The binder covered a surface of the DUF458 domain-containing protein from Alicyclobacillaceae formed by a sheet of strands, its adjoining loops and a helix near the C-terminus. No binding was measured, and all structures and effects described here were computed.

Target sequence: MEFWNPSKGSLNLEEVVSDIVGFMAEAPRETYRLIIGTDSQNRPAQGKTQFAMAIIIHRVGKGARYYFHRESHRIIRSLTQRLYTEAAMSVELGEKVQHYLREAGALRDIEVHLDIGEEGASRQLIREVVGWVTSSGYTAKIKPDSFGASKVADKYTKA

Starting binder sequence: SNEIDLASFEHKGKDYFGVVTDEGIAIPFENSALELTPETVSNASPENKDIVKSFFKKLGVEIEL

Co-folded model of the target and the binder:
């Protein structure tokens, strides 16, 4: 599995975790959030569902590093199956990240962020997926609205 | 104050995945990432500004750049 970062280029997962550990070690008194986010988009003309994954190490108030991975699968037309697949991919990635963090003596909590498509998922489905992610040992985050985006968007508007 | 927002979105037939933090925006492309700060967004190409606008619109926020 290959990830890439704008500054460091292509990295395998072990190299990603090593870079994350190094990033935290540079400023060990700061607060860090380790985040895995997964989303998908159907590409019907190609018969594919494209999955996008991000590993994010956030130095709260001080910046972040991002590691991106994309992969294509045979199209998944069911919204339910697609959401479960996103969650499963995130849990699986989290387990691999925790493996390397344990080897580095740097175990920490991982947040799993679930992004829901434009069509939306039922409240029941969302609750079931969140429950599964949480029961797998992660903090689950969903985006019920855009409160964070509104705050951040102010930084990008014309003065 | 420490919110991280991310979403999948489409712009002109291409699919993107955007992440925004308190430091900036990262939007991966097929062969590169668009990584911008608030400062550098004002100098971004018209095409890159449109991509950024599309990301915020997906998040429910319309902005002017």
């Amino acid at each position: 599995m290959e990830f890439w970062n704008p500054s460091k280029g292509s990295l395998n997962l072990e190299e990603v975790v090593s870079d994350i550990v190094g990033f935290m070690a540079e400023a060990p008194r700061e607060t860090y959030r380790l985040i895995i986010g997964t989303d998908s988009q159907n590409r019907p003309a190609q018969g594919k569902t494209q999955f996008a994954m991000a590993i994010i190490i956030h130095r709260v108030g001080k910046g972040a590093r991002y590691y991106f991975h994309r992969e294509s699968h045979r199209i998944i037309r069911s919204l339910t199956q697609r959401l479960y697949t996103e969650a499963a991919m995130s849990v699986e990635l989290g387990e691999k990240v925790q493996h390397y963090l344990r080897e580095a003596g740097a175990l920490r909590d991982i947040e799993v962020h679930l992004d829901i498509g434009e069509e939306g998922a039922s409240r029941q489905l969302i609750r079931e997926v969140v429950g599964w992610v949480t029961s797998s040992g992660y903090t689950a985050k969903i985006k019920p609205d855009s409160f964070g985006a509104s705050k951040v968007a102010d930084k990008y508007t014309k003065a | 104050s420490n919110e991280i927002d991310l979403a999948s979105f489409e712009h002109k037939g291409k699919d993107y995945f955007g992440v925004v933090t308190d430091e900036g925006i990262a939007i991966p492309f097929e062969n590169s990432a668009l990584e911008l700060t608030p400062e550098t967004v004002s100098n971004a190409s018209p095409e890159n500004k449109d991509i950024v606008k599309s990301f915020f619109k997906k998040l429910g926020v319309e902005i002017e750049l």

In the starting model, binder Phe17, Val19 and Ala26 lay against the target strands, while Ile25, Pro38 and Phe56 met target Tyr156 in the helix. Each variant was compared with its parent sequence, the best design up to that point. Replacements refer to the binder, and the residues they contact belong to the target.

The first variant combined Val19Phe and Pro38Ile. Val19 had rested against target Ile56, Tyr66 and Phe68, and Pro38 against Lys155 and Tyr156. The pair was computed to be strongly unfavorable, and no reliable binding arrangement emerged. A phenyl ring may have crowded the strands, or losing proline may have loosened its loop.

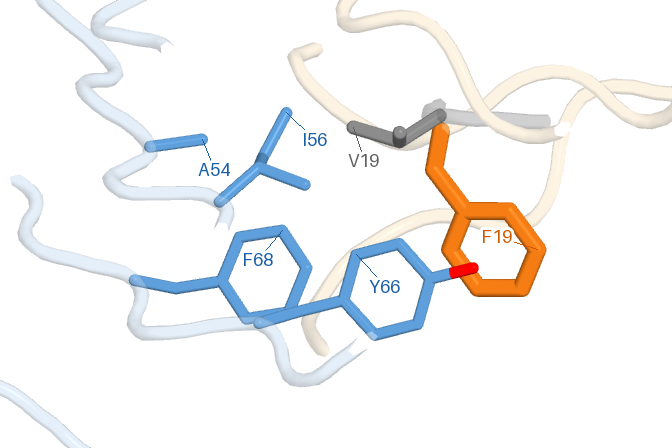
Val19Phe, overlaid on the parent pose, near target Ile56, Tyr66 and Phe68 (old side chain gray, new orange, target blue). The close-ups each come from a single predicted structure, whose polar contacts are dashed; the description keeps to bonds found in a majority of the models.

Leu36Glu, Lys58Ile and Glu64Arg came next. Lys58 had formed a salt bridge with target Glu118, whereas Leu36 and Glu64 only grazed the region around Tyr156. The predicted effect was strongly negative, leaving the binder's position uncertain. Isoleucine cannot form a salt bridge, but the other replacements could also have been responsible.

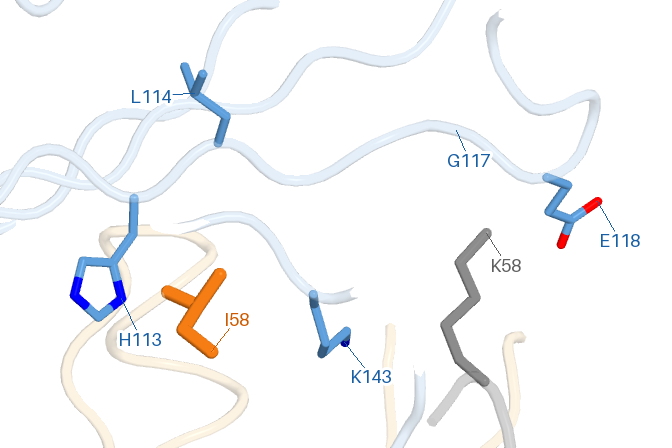
Lys58Ile, overlaid on the parent pose, near target Glu118 and Lys143.

Leu36Phe alone altered a residue in marginal contact with target Tyr156. This variant was predicted to bind much more weakly and could not be placed reliably. Interface contacts did not explain the loss; leucine may have supported the binder's own fold.

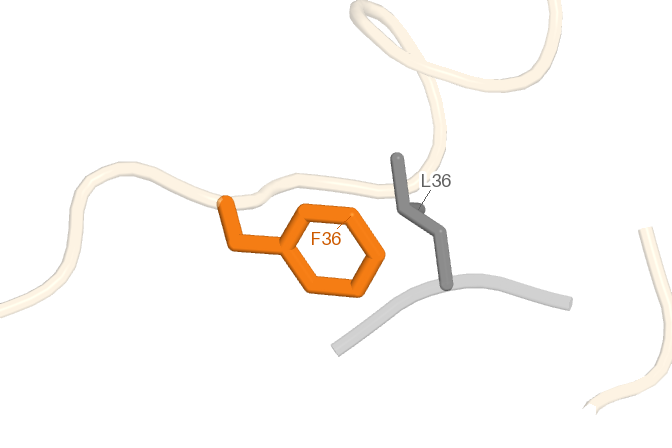
Leu36Phe, overlaid on the parent pose, with no target residue close enough to draw.

Asp15Ala and Lys58Arg changed the salt-bridge partners of target Arg43 and Glu118, respectively. Together they were predicted to destabilize the complex, and no dependable orientation was found. Arginine retained a positive charge, so the missing acid at position 15 was a plausible, unproven cause.

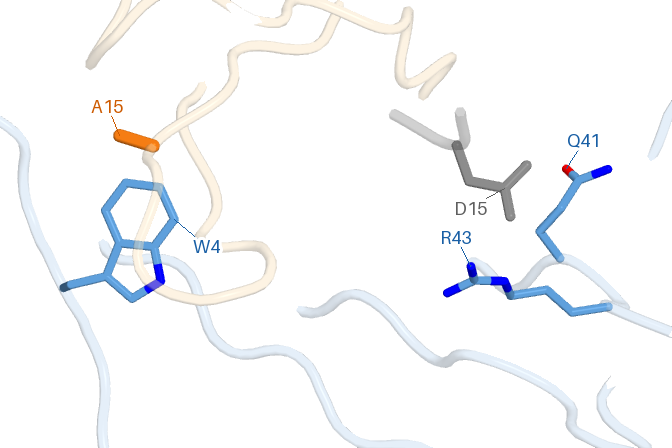
Asp15Ala, overlaid on the parent pose, near target Gln41 and Arg43.

Asp15Glu lengthened the acid facing target Arg43, while Thr21Leu removed a hydroxyl from a residue hydrogen-bonded to Tyr66. The combination was computed to be highly unfavorable, with no trustworthy model of the complex. Either polar interaction may have been disrupted.

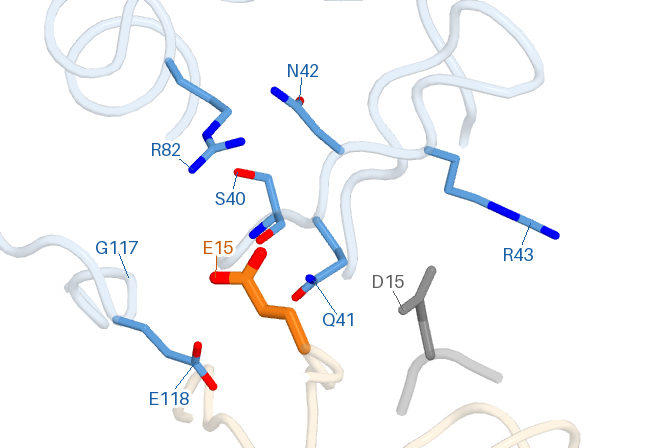
Asp15Glu, overlaid on the parent pose, near target Gln41 and Arg43.

Asp5Asn was paired with Ala26Val. Asp5 had brushed target Lys143, Gly148 and Ala149, and Ala26 had sat against Tyr66 and Phe68. Much weaker binding was predicted, and the binder's placement was unresolved. Branched valine may not have fitted beside the rings, although the lost charge could also have mattered.

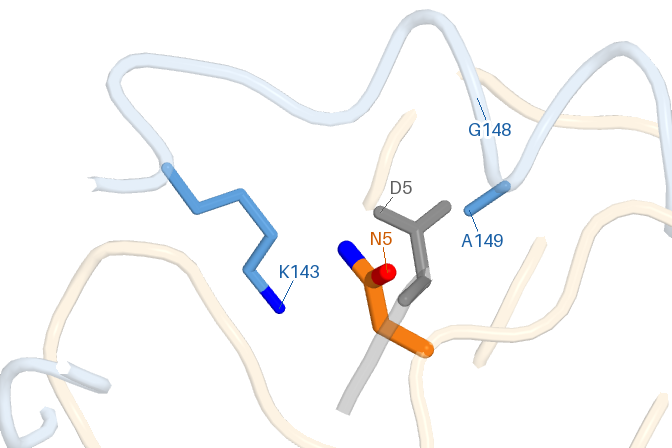
Asp5Asn, overlaid on the parent pose, near target Lys143, Gly148 and Ala149.

Ala33Leu enlarged a side chain lying against target Trp4 and Pro6. It was predicted to stabilize the complex greatly and entered the parent sequence. Leu33 retained contact with Pro6, which hardly explained so large a gain. Elsewhere, binder Ile4 gained a backbone hydrogen bond to target Lys143, and Asp5 bonded to the backbone of Asp145, suggesting that the larger hydrophobic residue improved the seating of the whole binder.

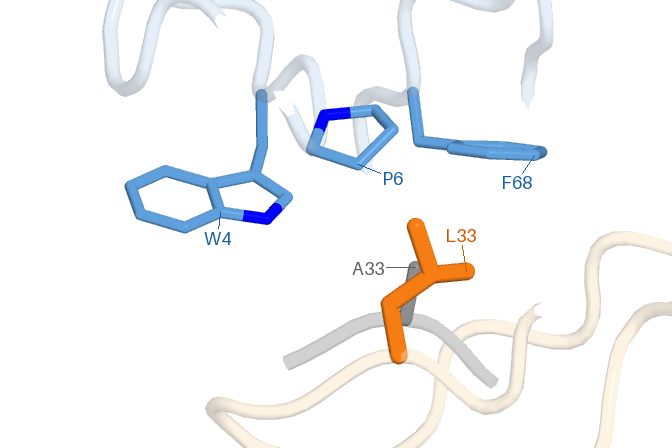
Ala33Leu near target Trp4, Pro6 and Phe68.

Ile25Met substituted a flexible chain for a branched one against target Tyr156. The predicted effect was negative. Methionine still reached Tyr156, but the new bonds to Lys143 and Asp145 disappeared, so the cost may have arisen indirectly in this parent sequence.

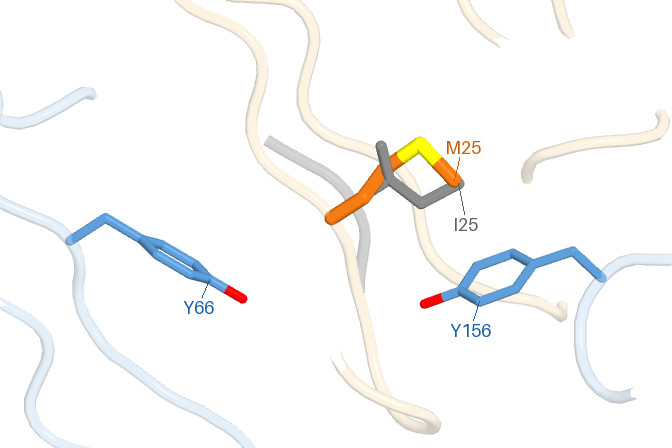
Ile25Met near target Tyr66 and Tyr156.

Glu23Leu, Pro28Ser and Leu65Gln were introduced together. Glu23 had hydrogen-bonded to target His58 and the Gly61 backbone, Pro28 had touched Phe68, and Leu65 had engaged Tyr156 and Lys158. The variant was computed to be markedly unfavorable. Ser28 gained a backbone bond to Arg70, but Leu23 lacked the glutamate's hydrogen bonds and Gln65 made no lasting contact, losses that probably outweighed it.

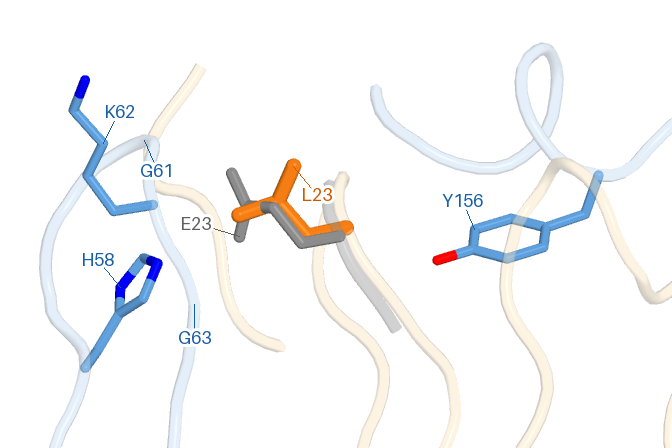
Glu23Leu near target His58, Gly61 and Lys62.

Glu3Asp, Asp22Arg and Pro38Ala altered residues facing the target helix, at Val152, at Lys155, and at Lys155 and Tyr156, respectively. Far weaker binding was predicted, without a credible bound arrangement. Arginine may have been repelled by Lys155, and alanine offered less surface than proline.

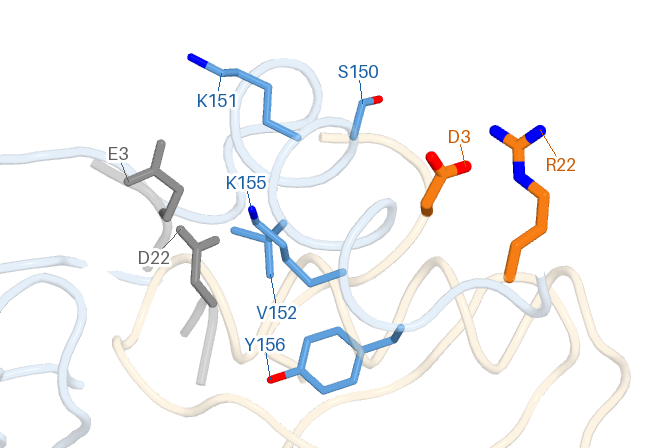
Glu3Asp and Asp22Arg, overlaid on the parent pose, near target Val152 and Lys155.

Another variant carried Asn2Tyr, Gly24Leu and Val61Leu. Asn2 and Gly24 had made backbone hydrogen bonds to target Arg33 and Tyr156, and Val61 had touched Ala149, Ser150 and Ala153. These replacements were predicted to destabilize the complex. Tyr2 and Leu24 reached Tyr66, but both backbone bonds were lost and the binder shifted, bringing its Asp5 near the like-charged target Asp115. The added bulk may have displaced it.

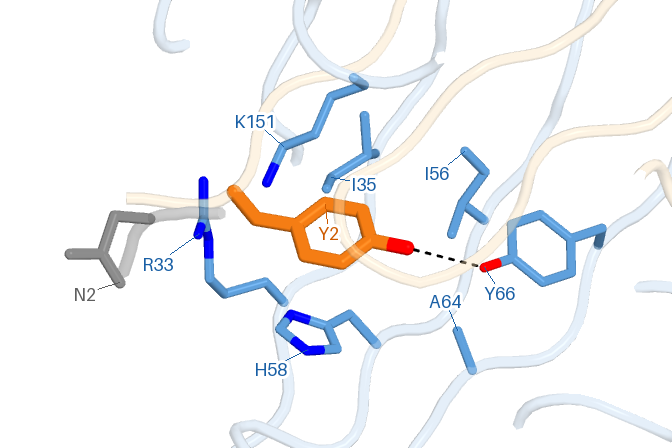
Asn2Tyr near target Ile35, His58 and Tyr66.

Val19Ile and Phe29Trp enlarged a residue contacting target Ile56, Tyr66 and Phe68 and another skimming Arg70. A large negative effect was predicted. Ile19 lost Ile56, and Trp29 found no consistent partner. As with Val19Phe, the result suggested limited room at position 19, though neither variant isolated it.

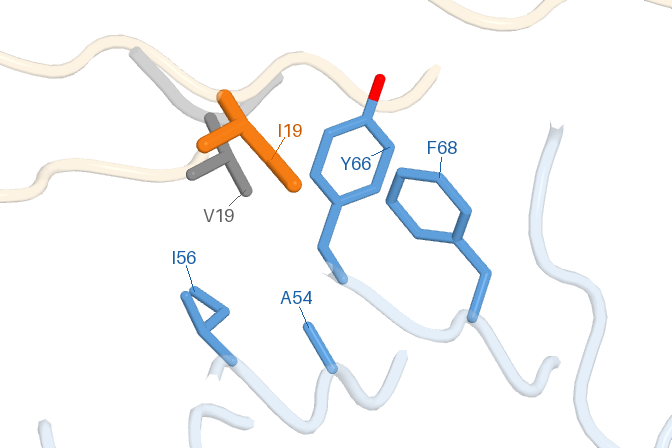
Val19Ile near target Ile56, Tyr66 and Phe68.

Ile4Val, Thr21Leu and Pro28Phe followed. Ile4 had contacted target Ile35, Ile56 and Lys143, Thr21 had bonded through its backbone to Tyr156, and Pro28 had touched Phe68. The variant was predicted to bind more tightly and became the parent sequence. Val4 met His113, Leu21 added His58 and Ala64, and Phe28 lay against both Trp4 and Phe68. Broader nonpolar coverage probably helped, but no replacement could be credited individually. Thr21Leu had earlier accompanied a predicted loss, with a different partner and parent.

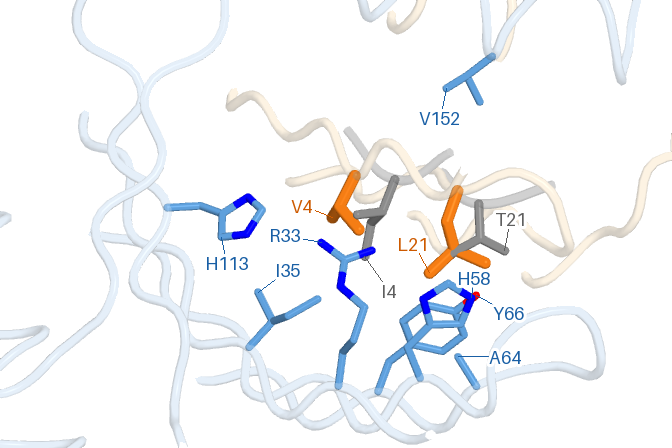
Thr21Leu and Ile4Val near target Ile35, His58, Ala64 and His113.

Phe17Gln removed a ring lying across target Ala52, Met53, Ala54 and Phe68. It was computed to be unfavorable. Glutamine hydrogen-bonded to the Met53 backbone but lost Ala54, suggesting that a polar bond could not make up for a broad hydrophobic face over these small residues.

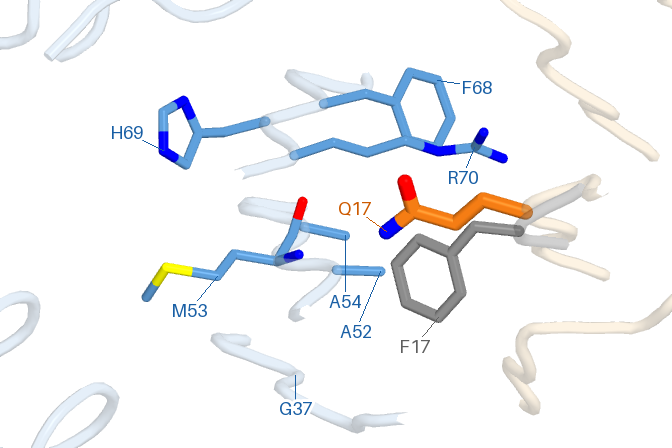
Phe17Gln near target Ala52, Met53, Ala54 and Phe68.

Glu3Asp, Ala7Val and Ser8Ala were then combined. Glu3 had touched target Val152, Ala7 had grazed Asp39 and Asp115, and Ser8 had contacted Gln41 and bonded through its backbone to Asp39. Weaker binding was predicted. Ala8 kept that bond and Val7 remained peripheral, but the shorter Asp3 scarcely reached Val152 and binder Asn2 lost its bond to target Arg33. The binder's N-terminus may have been held less well.

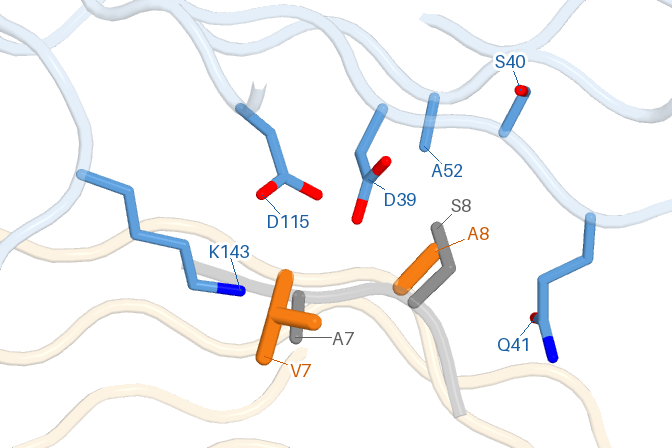
Ser8Ala and Ala7Val near target Asp39, Gln41 and Lys143.

Asp5Tyr was combined with Ile25Met. Asp5 had made only glancing contact with target Ala149, and Ile25 had rested on Tyr156. The predicted effect was positive, and both replacements were retained. Tyr5 covered Pro144, Gly148, Ala149 and Val152 and hydrogen-bonded to the backbone of Gly148 and Ala149, while Met25 kept Tyr156. Because Ile25Met alone had been computed to be unfavorable in an earlier parent, tyrosine was the likelier contributor, its ring suiting a patch of small nonpolar residues.

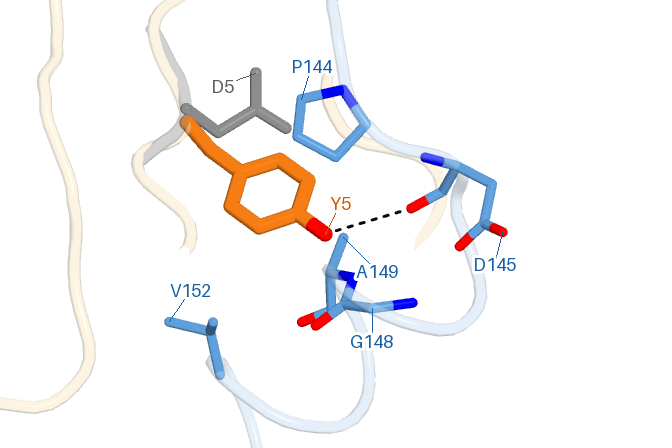
Asp5Tyr near target Pro144, Gly148, Ala149 and Val152.

Asn2Ile, Phe17His and Val20Ala changed the residue bonded to target Arg33, the ring over Ala52 to Ala54, and a contact with Val152 and Tyr156. The set was predicted to destabilize the complex. Ile2 preserved the backbone bond, but His17 touched only Ala52 and Arg70, and Ala20 largely withdrew from the helix. Reduced hydrophobic contact was the probable cause.

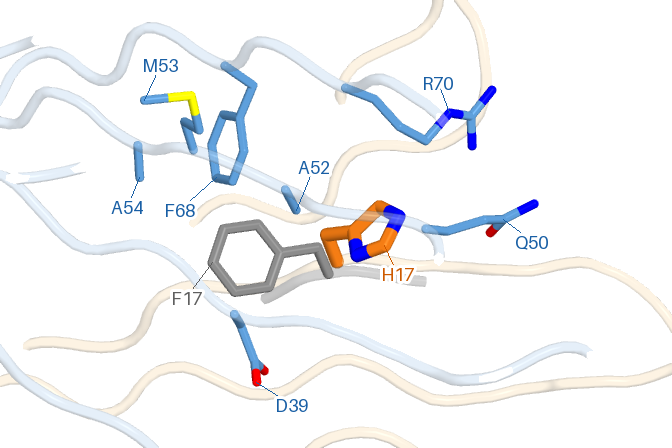
Phe17His near target Ala52, Ala54, Phe68 and Arg70.

The best design overall carried Ile4Val, Asp5Tyr, Thr21Leu, Ile25Met, Pro28Phe and Ala33Leu. It was predicted to bind much more tightly than the starting design, and its interface was modelled with confidence.

Final binder sequence: SNEVYLASFEHKGKDYFGVVLDEGMAIFFENSLLELTPETVSNASPENKDIVKSFFKKLGVEIEL

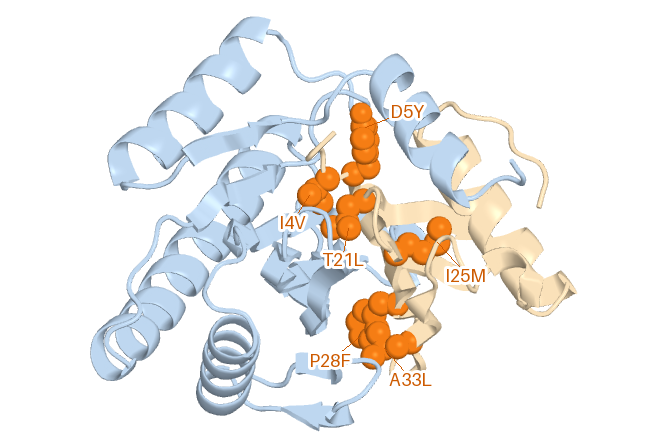
The final complex, with the target pale blue, the binder pale orange and side chains differing from the start as orange spheres.

Overall, the predictions favored hydrophobic coverage of both the target's strands and its helix. The clearest evidence, from single replacements, supported leucine at binder position 33 beside target Pro6, phenylalanine at 17 over Ala52 to Ala54, and leucine at 36, perhaps for the fold. Combined replacements supported tyrosine at 5 against the start of the helix, leucine at 21 near His58, and phenylalanine at 28 against Trp4 and Phe68. Binder Val20, Met25, Pro38 and Phe56 surrounded target Tyr156, while the acids Asp15 and Glu23 paired with target Arg43 and His58.

The predictions argued against a more polar residue at 17 and phenylalanine at 36. Less certainly, because other replacements were present, they disfavored enlarging Val19, Gly24 or Ala26 beside target Tyr66, replacing Pro38, altering Asp15 or Glu23, and placing a positive charge next to target Lys155.